A phenylalanine on a beta strand offers its aromatic ring at this site on the target, the exodeoxyribonuclease V alpha subunit from Pseudomonadota (possibly a single domain of it). The binder is a nanobody, numbered sequentially along its chain.

Target: MKTSSNLPHNTDHPQEKLQGSVERVTFHSESSGFCVLRVKVKGQRELITVIGSAASATAGEYIDCLGFWVNDRQHGQQFKTVSIKIVPPTTAKAV

Starting nanobody: QVQLQESGGGLVQPGGSLRLSCAASGTTISDDALGWYRQAPGKERELVASIDPNGVTEYAESVEGRFTISRDNVKNTLYLQMNSLKPEDTAMYYCRDFTKDSWGQGTQVTVSS

Structure prediction before any mutation:
């Protein structure tokens, strides 16, 4: 009960926040909600791959995510999410 | 480097079957969203089938009931079983890893009498 599915390997790490605008939806399953997004994050030169679940996913939306960073040497940093929430852009800040 | 290599294409008569394979190297694909696309001459590339990490599949309407996408995580390979093939299924078929944004080079499927 205490451990959720979809948590990264390192359950001892505090969850981190990531906010940004969805530049592209690479994959979205409407039946399961699983999605892979490319997200523009302020202060990051490259798009960040965000992996998670959402009922809808649309380029141009601003999102607030909780999760963990995962390094992928071949594809850059990935952020695996525990949650994804669509938010107004004026609430966009990273913590 | 992620590499995806398709195989199993060929020439087949209408009503026949083929099984496409997409072998991944340089990474594992077990946690990834994967799919098969096809592109016929003069047409845009279209998604044919997809499978998410939990095994949830989705299909284009034109192939539903005839094609089956699957993966074998032990062999690190994605499959497309194509049954009841029609001439309109003629296309170059491409494997895609959505999670890593990787594509294979394609394998040709030709359905003609």
């Amino acid at each position: 009960m205490k451990t959720s599915s979809n948590l990264p390997h390192n359950t001892d790490h505090p969850q981190e926040k990531l906010q940004g605008s969805v530049e592209r939806v690479t994959f979205h399953s409407e039946s399961s909600g699983f999605c892979v997004l490319r997200v523009k994050v302020k202060g990051q030169r490259e798009l960040i791959t965000v992996i998670g679940s959402a009922a809808s996913a649309t380029a141009g939306e601003y999102i607030d995510c909780l999760g963990f960073w995962v390094n992928d040497r071949q594809h850059g940093q990935q952020f695996k999410t525990v949650s994804i929430k669509i938010v107004p852009p004026t609430t966009a800040k990273a913590v | 480097q992620v590499q995806l290599q398709e195989s199993g294409g060929g020439l087949v008569q209408p009503g026949g079957s083929l099984r496409l394979s997409c072998a991944a190297s340089g990474t594992t694909i077990s946690d990834d969203a994967l799919g098969w696309y096809r592109q016929a001459p003069g047409k845009e590339r279209e998604l044919v089938a997809s499978i998410d990490p939990n095994g949830v599949t989705e299909y284009a309407e034109s192939v539903e009931g005839r094609f089956t996408i699957s993966r074998d995580n032990v062999k690190n390979t994605l499959y497309l079983q194509m049954n009841s093939l029609k001439p309109e299924d003629t296309a170059m078929y491409y494997c895609r890893d959505f999670t890593k944004d990787s594509w294979g080079q394609g394998t040709q499927v030709t359905v003609s009498s």

Structures and outcomes alike come from computation, with no assay behind them. Each trial alters the parent, the best design so far, and every change is in the binder.

## Trial 1

Q: Binder Thr28 and Asp32 (CDR1) make no steady contact, while Lys100 (CDR3) rests against target His75, hydrogen-bonding through the backbone. Tell me if T28S, D32Y and K100Y compromise predicted binding.

A: Yes, it is compromised. Tyr100 hydrogen-bonds to target Asp72 and Gln78, Tyr32 grazes target His75, and Ser28 stays free. Binder Asp101 stops leaning on target Arg38, which may offset the gains.

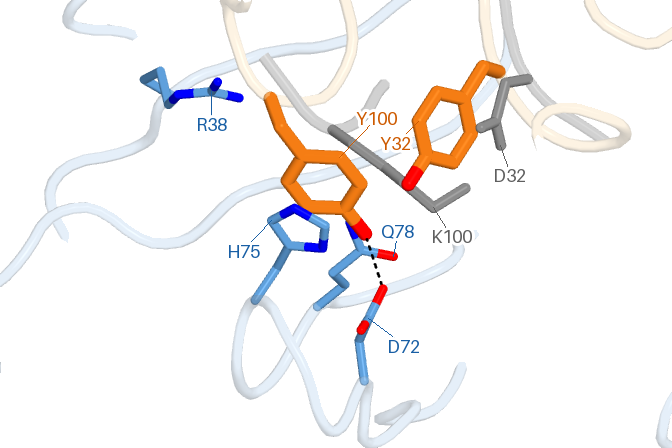
K100Y and D32Y with target Arg38, Asp72, His75 and Gln78; old side chains are gray, new ones orange and target residues blue. Dashes in these pictures mark polar contacts in a single prediction; the description keeps to bonds found in a majority of the models.

## Trial 2

Q: Binder Ala33 (CDR1) sits against target Phe27 and Phe34, Gly26 (CDR1) is free, and Ser102 (CDR3) brushes target His75. How would you describe the impact of G26R, A33K and S102K on predicted binding?

A: Strongly negative, most likely. No reliable pose emerges. A long, charged lysine may fit poorly against the aromatic pair.

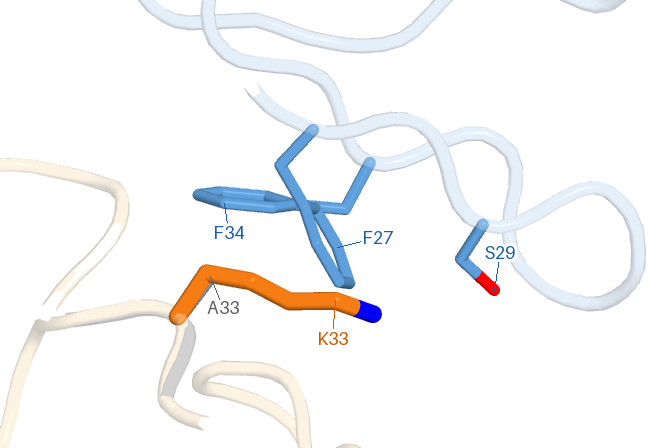
A33K, laid onto the parent's pose, with target Phe27, Ser29 and Phe34.

## Trial 3

Q: In CDR2, Ser50 touches target Phe27, while Asp52 meets both target phenylalanines and hydrogen-bonds to target Ser32. If S50M and D52A were the only differences from the parent, would predicted binding remain the same?

A: No, it would fall sharply, leaving the placement uncertain. Alanine cannot make aspartate's side-chain hydrogen bond, and methionine may crowd the target's ring.

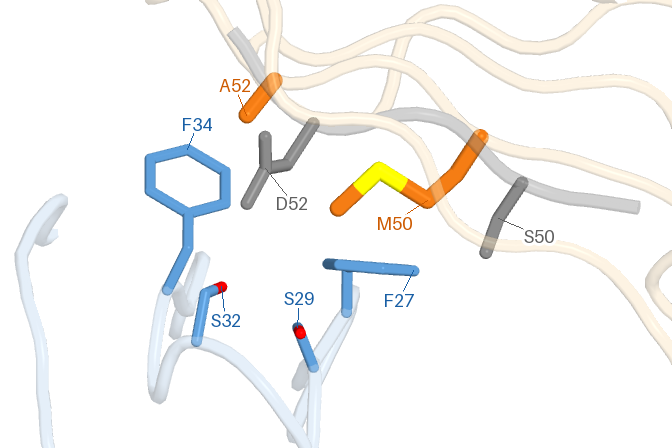
D52A and S50M with target Phe27, Ser29, Ser32 and Phe34.

## Trial 4

Q: Binder Ala33 meets target Phe27 and Phe34, and Lys100 lies against target His75. Tell me if A33F and K100N compromise predicted binding.

A: Yes, severely, and the complex cannot be modelled with confidence. An added ring may not fit where a methyl group does, though Asn100 could contribute.

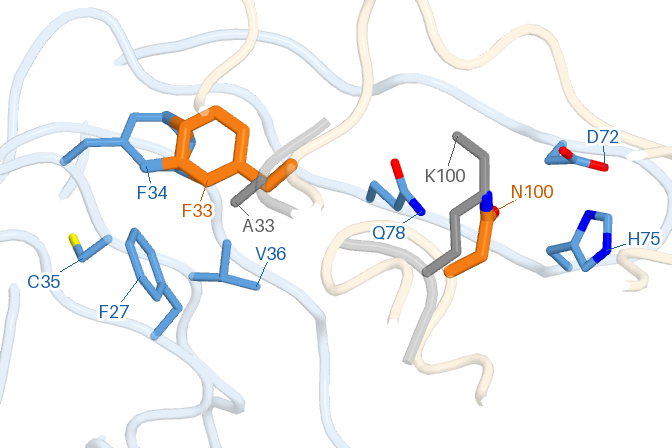
A33F and K100N with target Phe27, Phe34, Asp72 and His75.

## Trial 5

Q: Binder Pro53 (CDR2) rests on target Phe34, and Lys100 on target His75. How would you describe the impact of P53S and K100Y on predicted binding?

A: Negative, most likely, with no dependable pose. Tyr100 keeps a pose in trial 1, so suspicion falls on losing proline's rigidity and nonpolar surface.

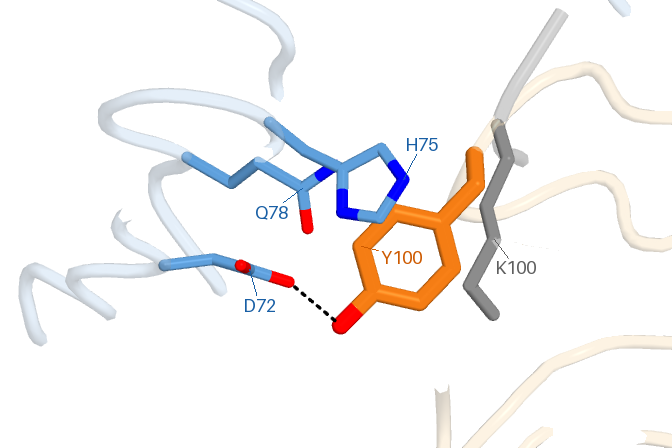
K100Y with target Asp72, His75 and Gln78.

## Trial 6

Q: In CDR3, Lys100 contacts target His75, and Asp101 forms a salt bridge with target Arg38. If K100H and D101Q were the only differences from the parent, would predicted binding remain the same?

A: Yes, roughly, and the parent stays. His100 keeps the contact with target His75 and hydrogen-bonds to target Asp72. Gln101 only skims target Thr26, Val36, Arg38 and Thr49. The salt bridge seems dispensable, or else compensated.

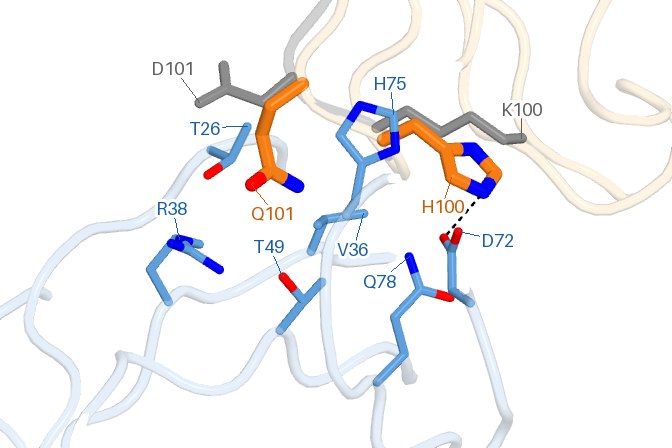
K100H and D101Q with target Arg38, Asp72 and His75.

## Trial 7

Q: Binder Gly26 has no steady partner, and Ala33 nestles against target Phe27 and Phe34. Tell me if G26S and A33M compromise predicted binding.

A: Yes, heavily, and no convincing pose remains. Lysine, phenylalanine and methionine at 33 all accompany large losses, suggesting little room there, although none is tested alone.

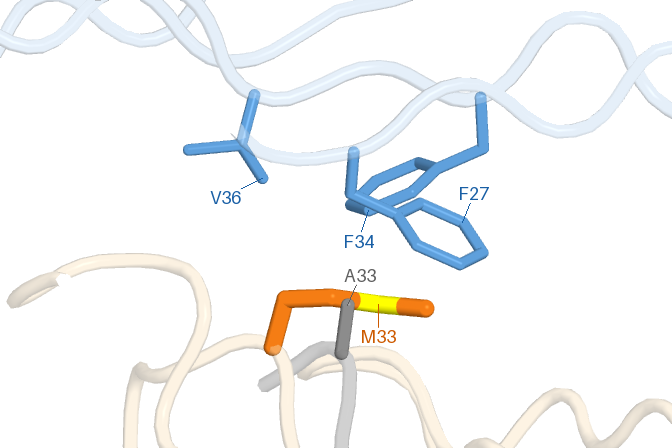
A33M with target Phe27, Phe34 and Val36.

## Trial 8

Q: Binder Thr27 (CDR1) makes no lasting contact, while Phe98 (CDR3) lies against target Thr26 and Phe27. How would you describe the impact of T27I and F98Y on predicted binding?

A: Negligible, most likely, so neither is kept. Tyr98 holds the same partners, presumably because the ring is preserved, and Ile27 just brushes target His75.

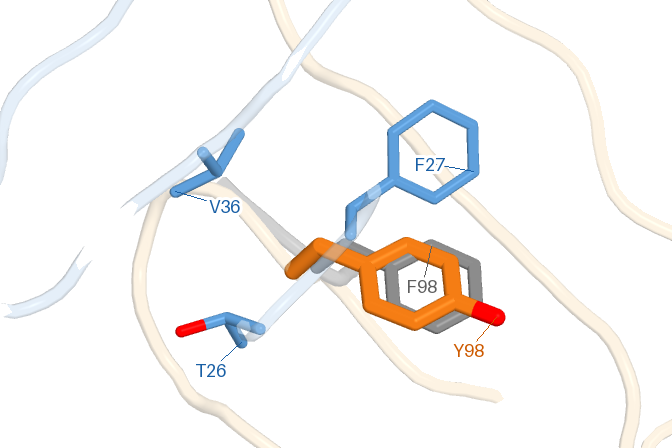
F98Y with target Thr26, Phe27 and Val36.

## Trial 9

Q: Binder Asp52 hydrogen-bonds to target Ser32, Phe98 covers target Thr26 and Phe27, and Lys100 meets target His75. If D52S, F98L and K100I were the only differences from the parent, would predicted binding remain the same?

A: No, it would drop steeply, with no trustworthy pose. Losing a carboxylate and an aromatic ring may loosen the hold around target Phe27.

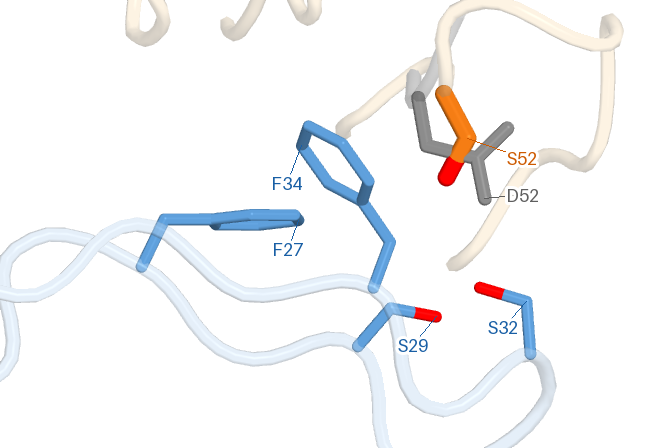
D52S with target Phe27, Ser29, Ser32 and Phe34.

## Trial 10

Q: In CDR3, Thr99 touches target Ile51, and Lys100 target His75. Tell me if T99I and K100Y compromise predicted binding.

A: They don't; they strengthen it, and this becomes the parent. Ile99 keeps target Ile51 and adds a backbone hydrogen bond to target Arg38, while Tyr100 rests on target His75. Binder Asp52 and Asp101 stop nestling against target Phe27 and Arg38, respectively. Isoleucine probably suits its greasy neighbour better than threonine, though neither change is isolated.

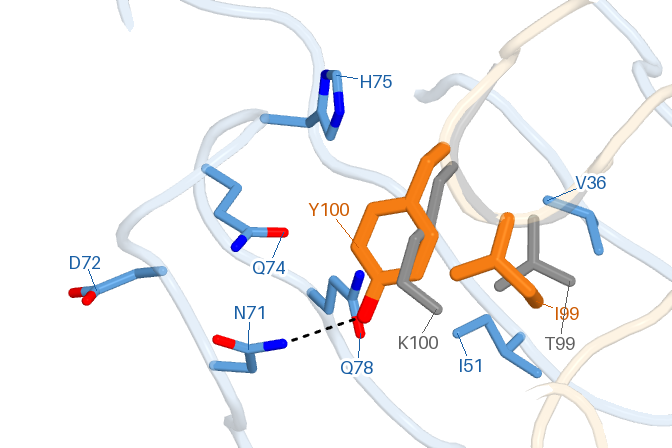
T99I and K100Y with target Val36, Ile51 and His75.

## Trial 11

Q: Binder Gly26 now grazes target Gln74, Glu58 (CDR2) hydrogen-bonds along the target's Ser29–Ser31 stretch, and Phe98 covers target Thr26 and Phe27, with a backbone bond to Arg38. How would you describe the impact of G26N, E58D and F98V on predicted binding?

A: Very negative, most likely. Asp58 still bonds to both serines, Asn26 is free, and Val98 retains only target Phe27. Binder Ala33 and Ile99 slip off target Phe27 and Ile51, respectively. Losing the ring may unsettle this nonpolar core.

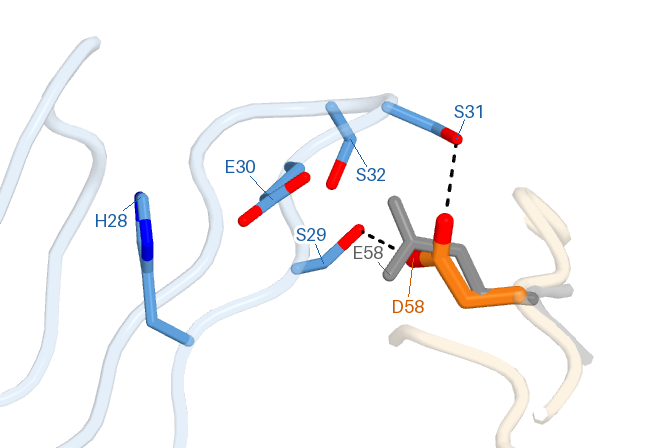
E58D with target Ser29, Glu30 and Ser31.

## Trial 12

Q: Binder Gly26 skims target Gln74, Glu58 bonds to target Ser29 and Ser31, and Ile99 contacts target Ile51 and Arg38. If G26P, E58Q and I99F were the only differences from the parent, would predicted binding remain the same?

A: No, it would decrease greatly, and the pose becomes unreliable. Proline may distort CDR1, or phenylalanine may overfill the space beside target Ile51.

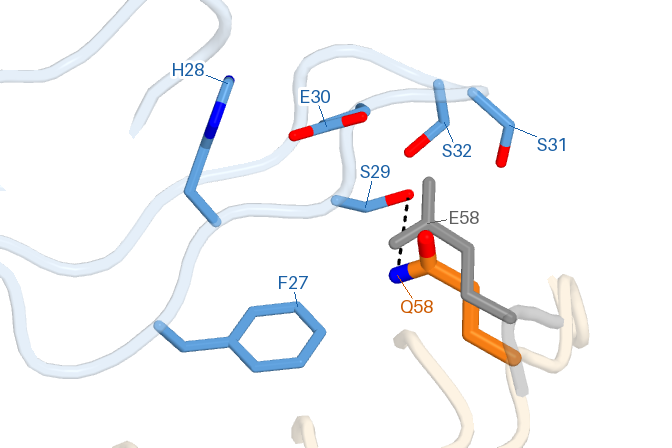
E58Q with target Ser29, Glu30 and Ser31.

## Trial 13

Q: Binder Ser50, Val56 (CDR2) and Tyr100 touch target Phe27, Ser32 and His75, respectively. Tell me if S50H, V56I and Y100W compromise predicted binding.

A: Yes, substantially. Yet each larger residue keeps its partner, and Trp100 also reaches target Asp72. The contacts do not explain this loss.

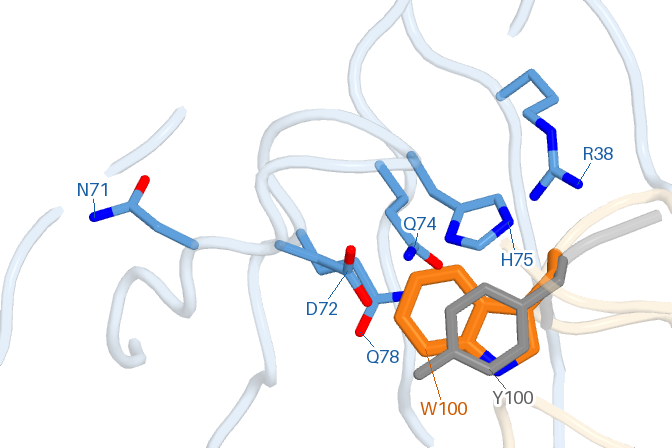
Y100W with target Asp72, His75 and Gln78.

## Trial 14

Q: Binder Glu58 bonds to target Ser29 and Ser31, Phe98 covers target Thr26 and Phe27, and Asp101 now pairs with target Arg24. How would you describe the impact of E58K, F98Y and D101G on predicted binding?

A: Positive, most likely, and all three carry forward. Tyr98 preserves the old contacts, Lys58 has no steady partner, and Gly101 hardly reaches target Arg38. Binder Ser50 and Val56 loosen, while Asp52 regains target Phe27 and hydrogen-bonds to target Ser29, and Asn54 settles against target Ser32. This reseating of CDR2 may outweigh the lost polar bonds.

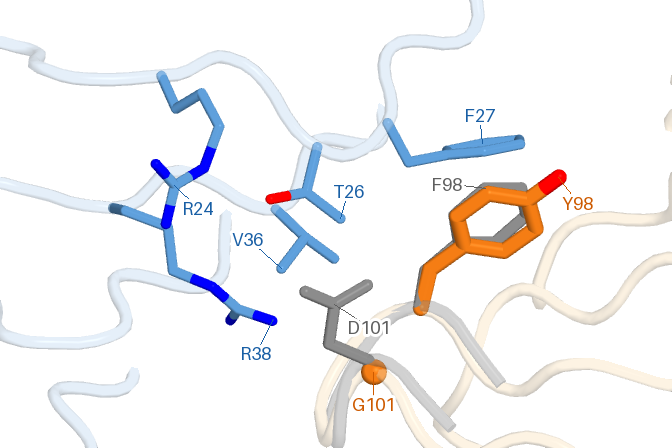
F98Y and D101G with target Arg24, Thr26, Phe27 and Arg38.

## Trial 15

Q: Binder Asp52 hydrogen-bonds to target Ser29 and Ser32, and Tyr98 lies against target Thr26 and Phe27. If D52L and Y98W were the only differences from the parent, would predicted binding remain the same?

A: No, it would plunge, with no credible placement. Leucine cannot bond to the serines, and tryptophan may be too broad.

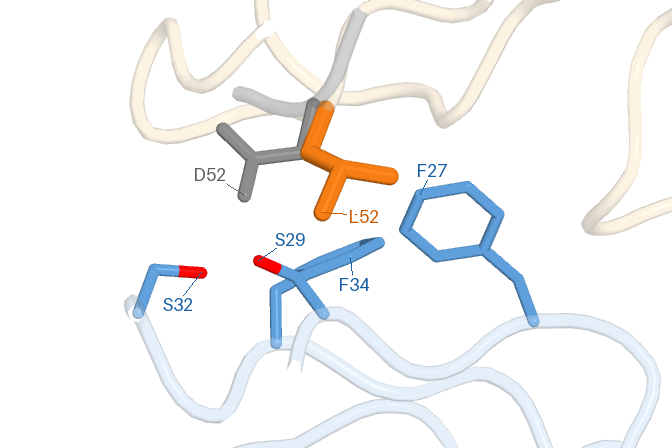
D52L, laid onto the parent's pose, with target Phe27, Ser29, Ser32 and Phe34.

## Trial 16

Q: Binder Asp52 engages the target's serines and phenylalanines, while Tyr98 covers target Thr26 and Phe27. Tell me if D52E and Y98G compromise predicted binding.

A: Yes, severely, and the pose is left in doubt. Glutamate keeps the charge but glycine removes the whole ring, making Y98G the likelier cause.

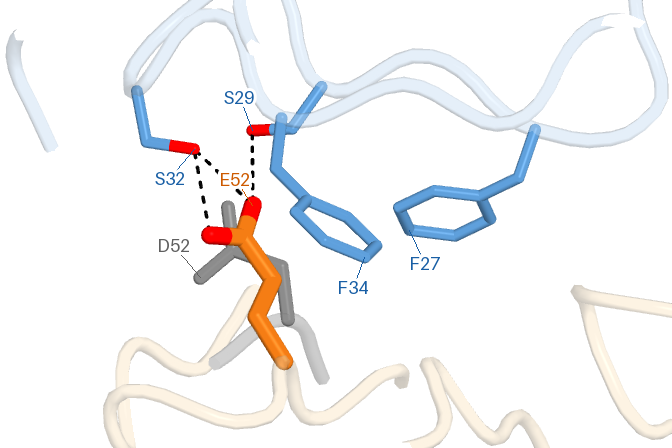
D52E with target Phe27, Ser29, Ser32 and Phe34.

## Trial 17

Q: Binder Asp31 (CDR1), Ser50 and Ser102 only graze target Phe34, Phe27 and His75, respectively. How would you describe the impact of D31S, S50G and S102D on predicted binding?

A: Strongly negative, most likely, with no well-defined complex. Such light contacts do not account for it; loop shape may be involved.

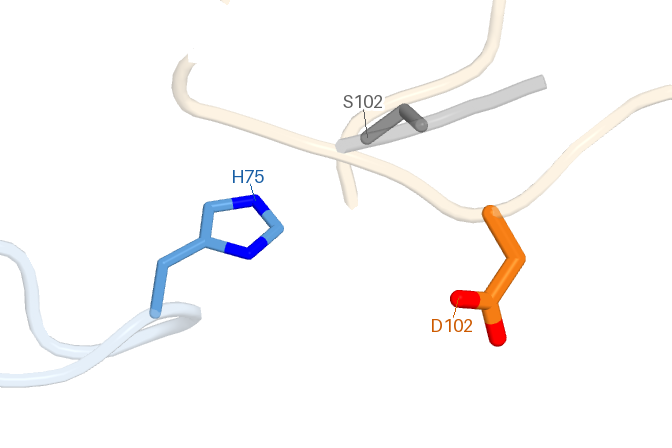
S102D with target His75.

## Trial 18

Q: Binder Thr28 is free, Ile99 rests on target Val36 and Ile51 with a backbone bond to Arg38, and Gly101 skims that arginine. If T28S, I99T and G101D were the only differences from the parent, would predicted binding remain the same?

A: No, it would decrease markedly. Ser28 stays free and Asp101 forms a salt bridge with target Arg38, but Thr99 trades its contacts for a backbone bond to target Gln78. Binder Tyr98 and Gln1 lose backbone bonds to target Arg38 and Gln74, respectively. The bridge apparently cannot replace that close fit.

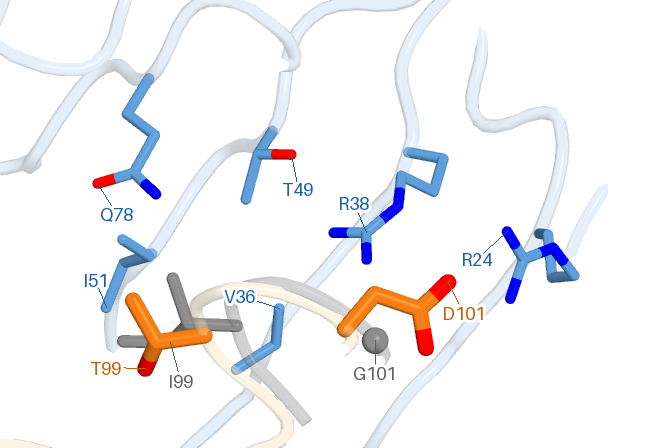
I99T and G101D with target Val36, Arg38, Ile51 and Gln78.

## Trial 19

Q: Binder Asp52 touches target Phe27 and Phe34 and bonds to Ser29 and Ser32, while Ser102 brushes target His75. Tell me if D52E and S102N compromise predicted binding.

A: Yes, they do. Glu52 keeps both serine bonds but loses target Phe34, and Asn102 is free. Binder Asn54 and Tyr100 ease away from target Ser32 and Gln78, respectively. Glutamate's extra length may displace CDR2.

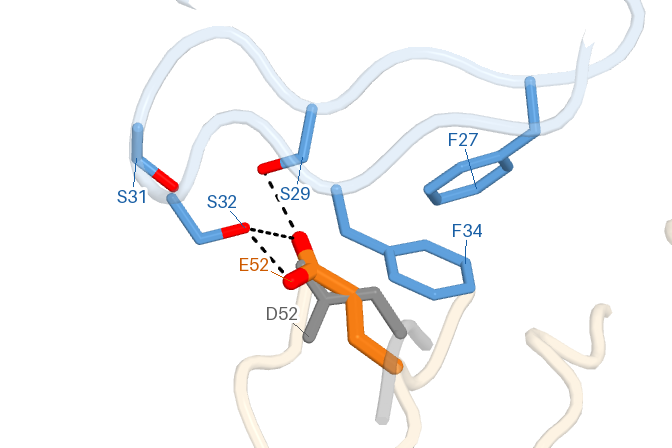
D52E with target Phe27, Ser29, Ser32 and Phe34.

## What the predictions favor

The best design comes from trial 14 and carries E58K, F98Y, T99I, K100Y and D101G. Its modelled interface is confident, and its predicted binding far exceeds that of the start.

Final nanobody: QVQLQESGGGLVQPGGSLRLSCAASGTTISDDALGWYRQAPGKERELVASIDPNGVTKYAESVEGRFTISRDNVKNTLYLQMNSLKPEDTAMYYCRDYIYGSWGQGTQVTVSS

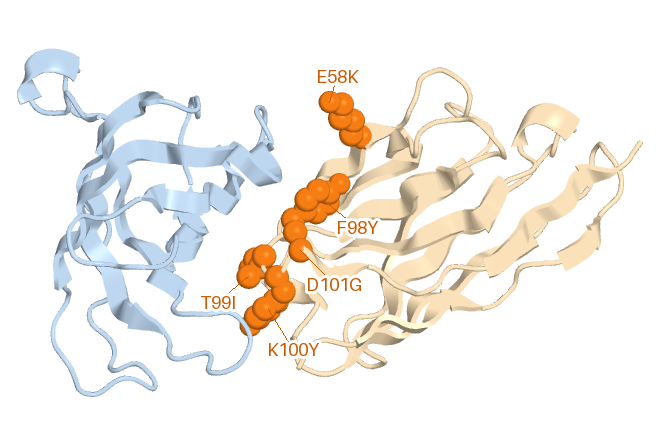
The final complex, with the target pale blue, the binder pale orange and changed side chains as orange spheres.

Changes always come in groups, so preferences at single positions are inferences. Around target Phe27 and Phe34, the predictions favor a small Ala33, a rigid Pro53 and phenylalanine or tyrosine at binder position 98. The target's Ser29 and Ser32 suit the short carboxylate of Asp52, with Asn54 also bonding to Ser32.

In CDR3, the predictions favor nonpolar Ile99 against target Val36 and Ile51, with backbone bonds from 98 and 99 to target Arg38. Binder Tyr100 offers a ring to target His75 and hydrogen bonds to Asp72 and Gln78, though it accompanies a gain only alongside Ile99. Framework Gln1 and Val2 meet target Gln74 and His75.

Acids at binder positions 58 and 101 appear dispensable. The predictions discourage bulk at 33 or 50, replacing Asp52, removing or greatly enlarging the ring at 98, and pursuing a salt bridge at the expense of nonpolar fit.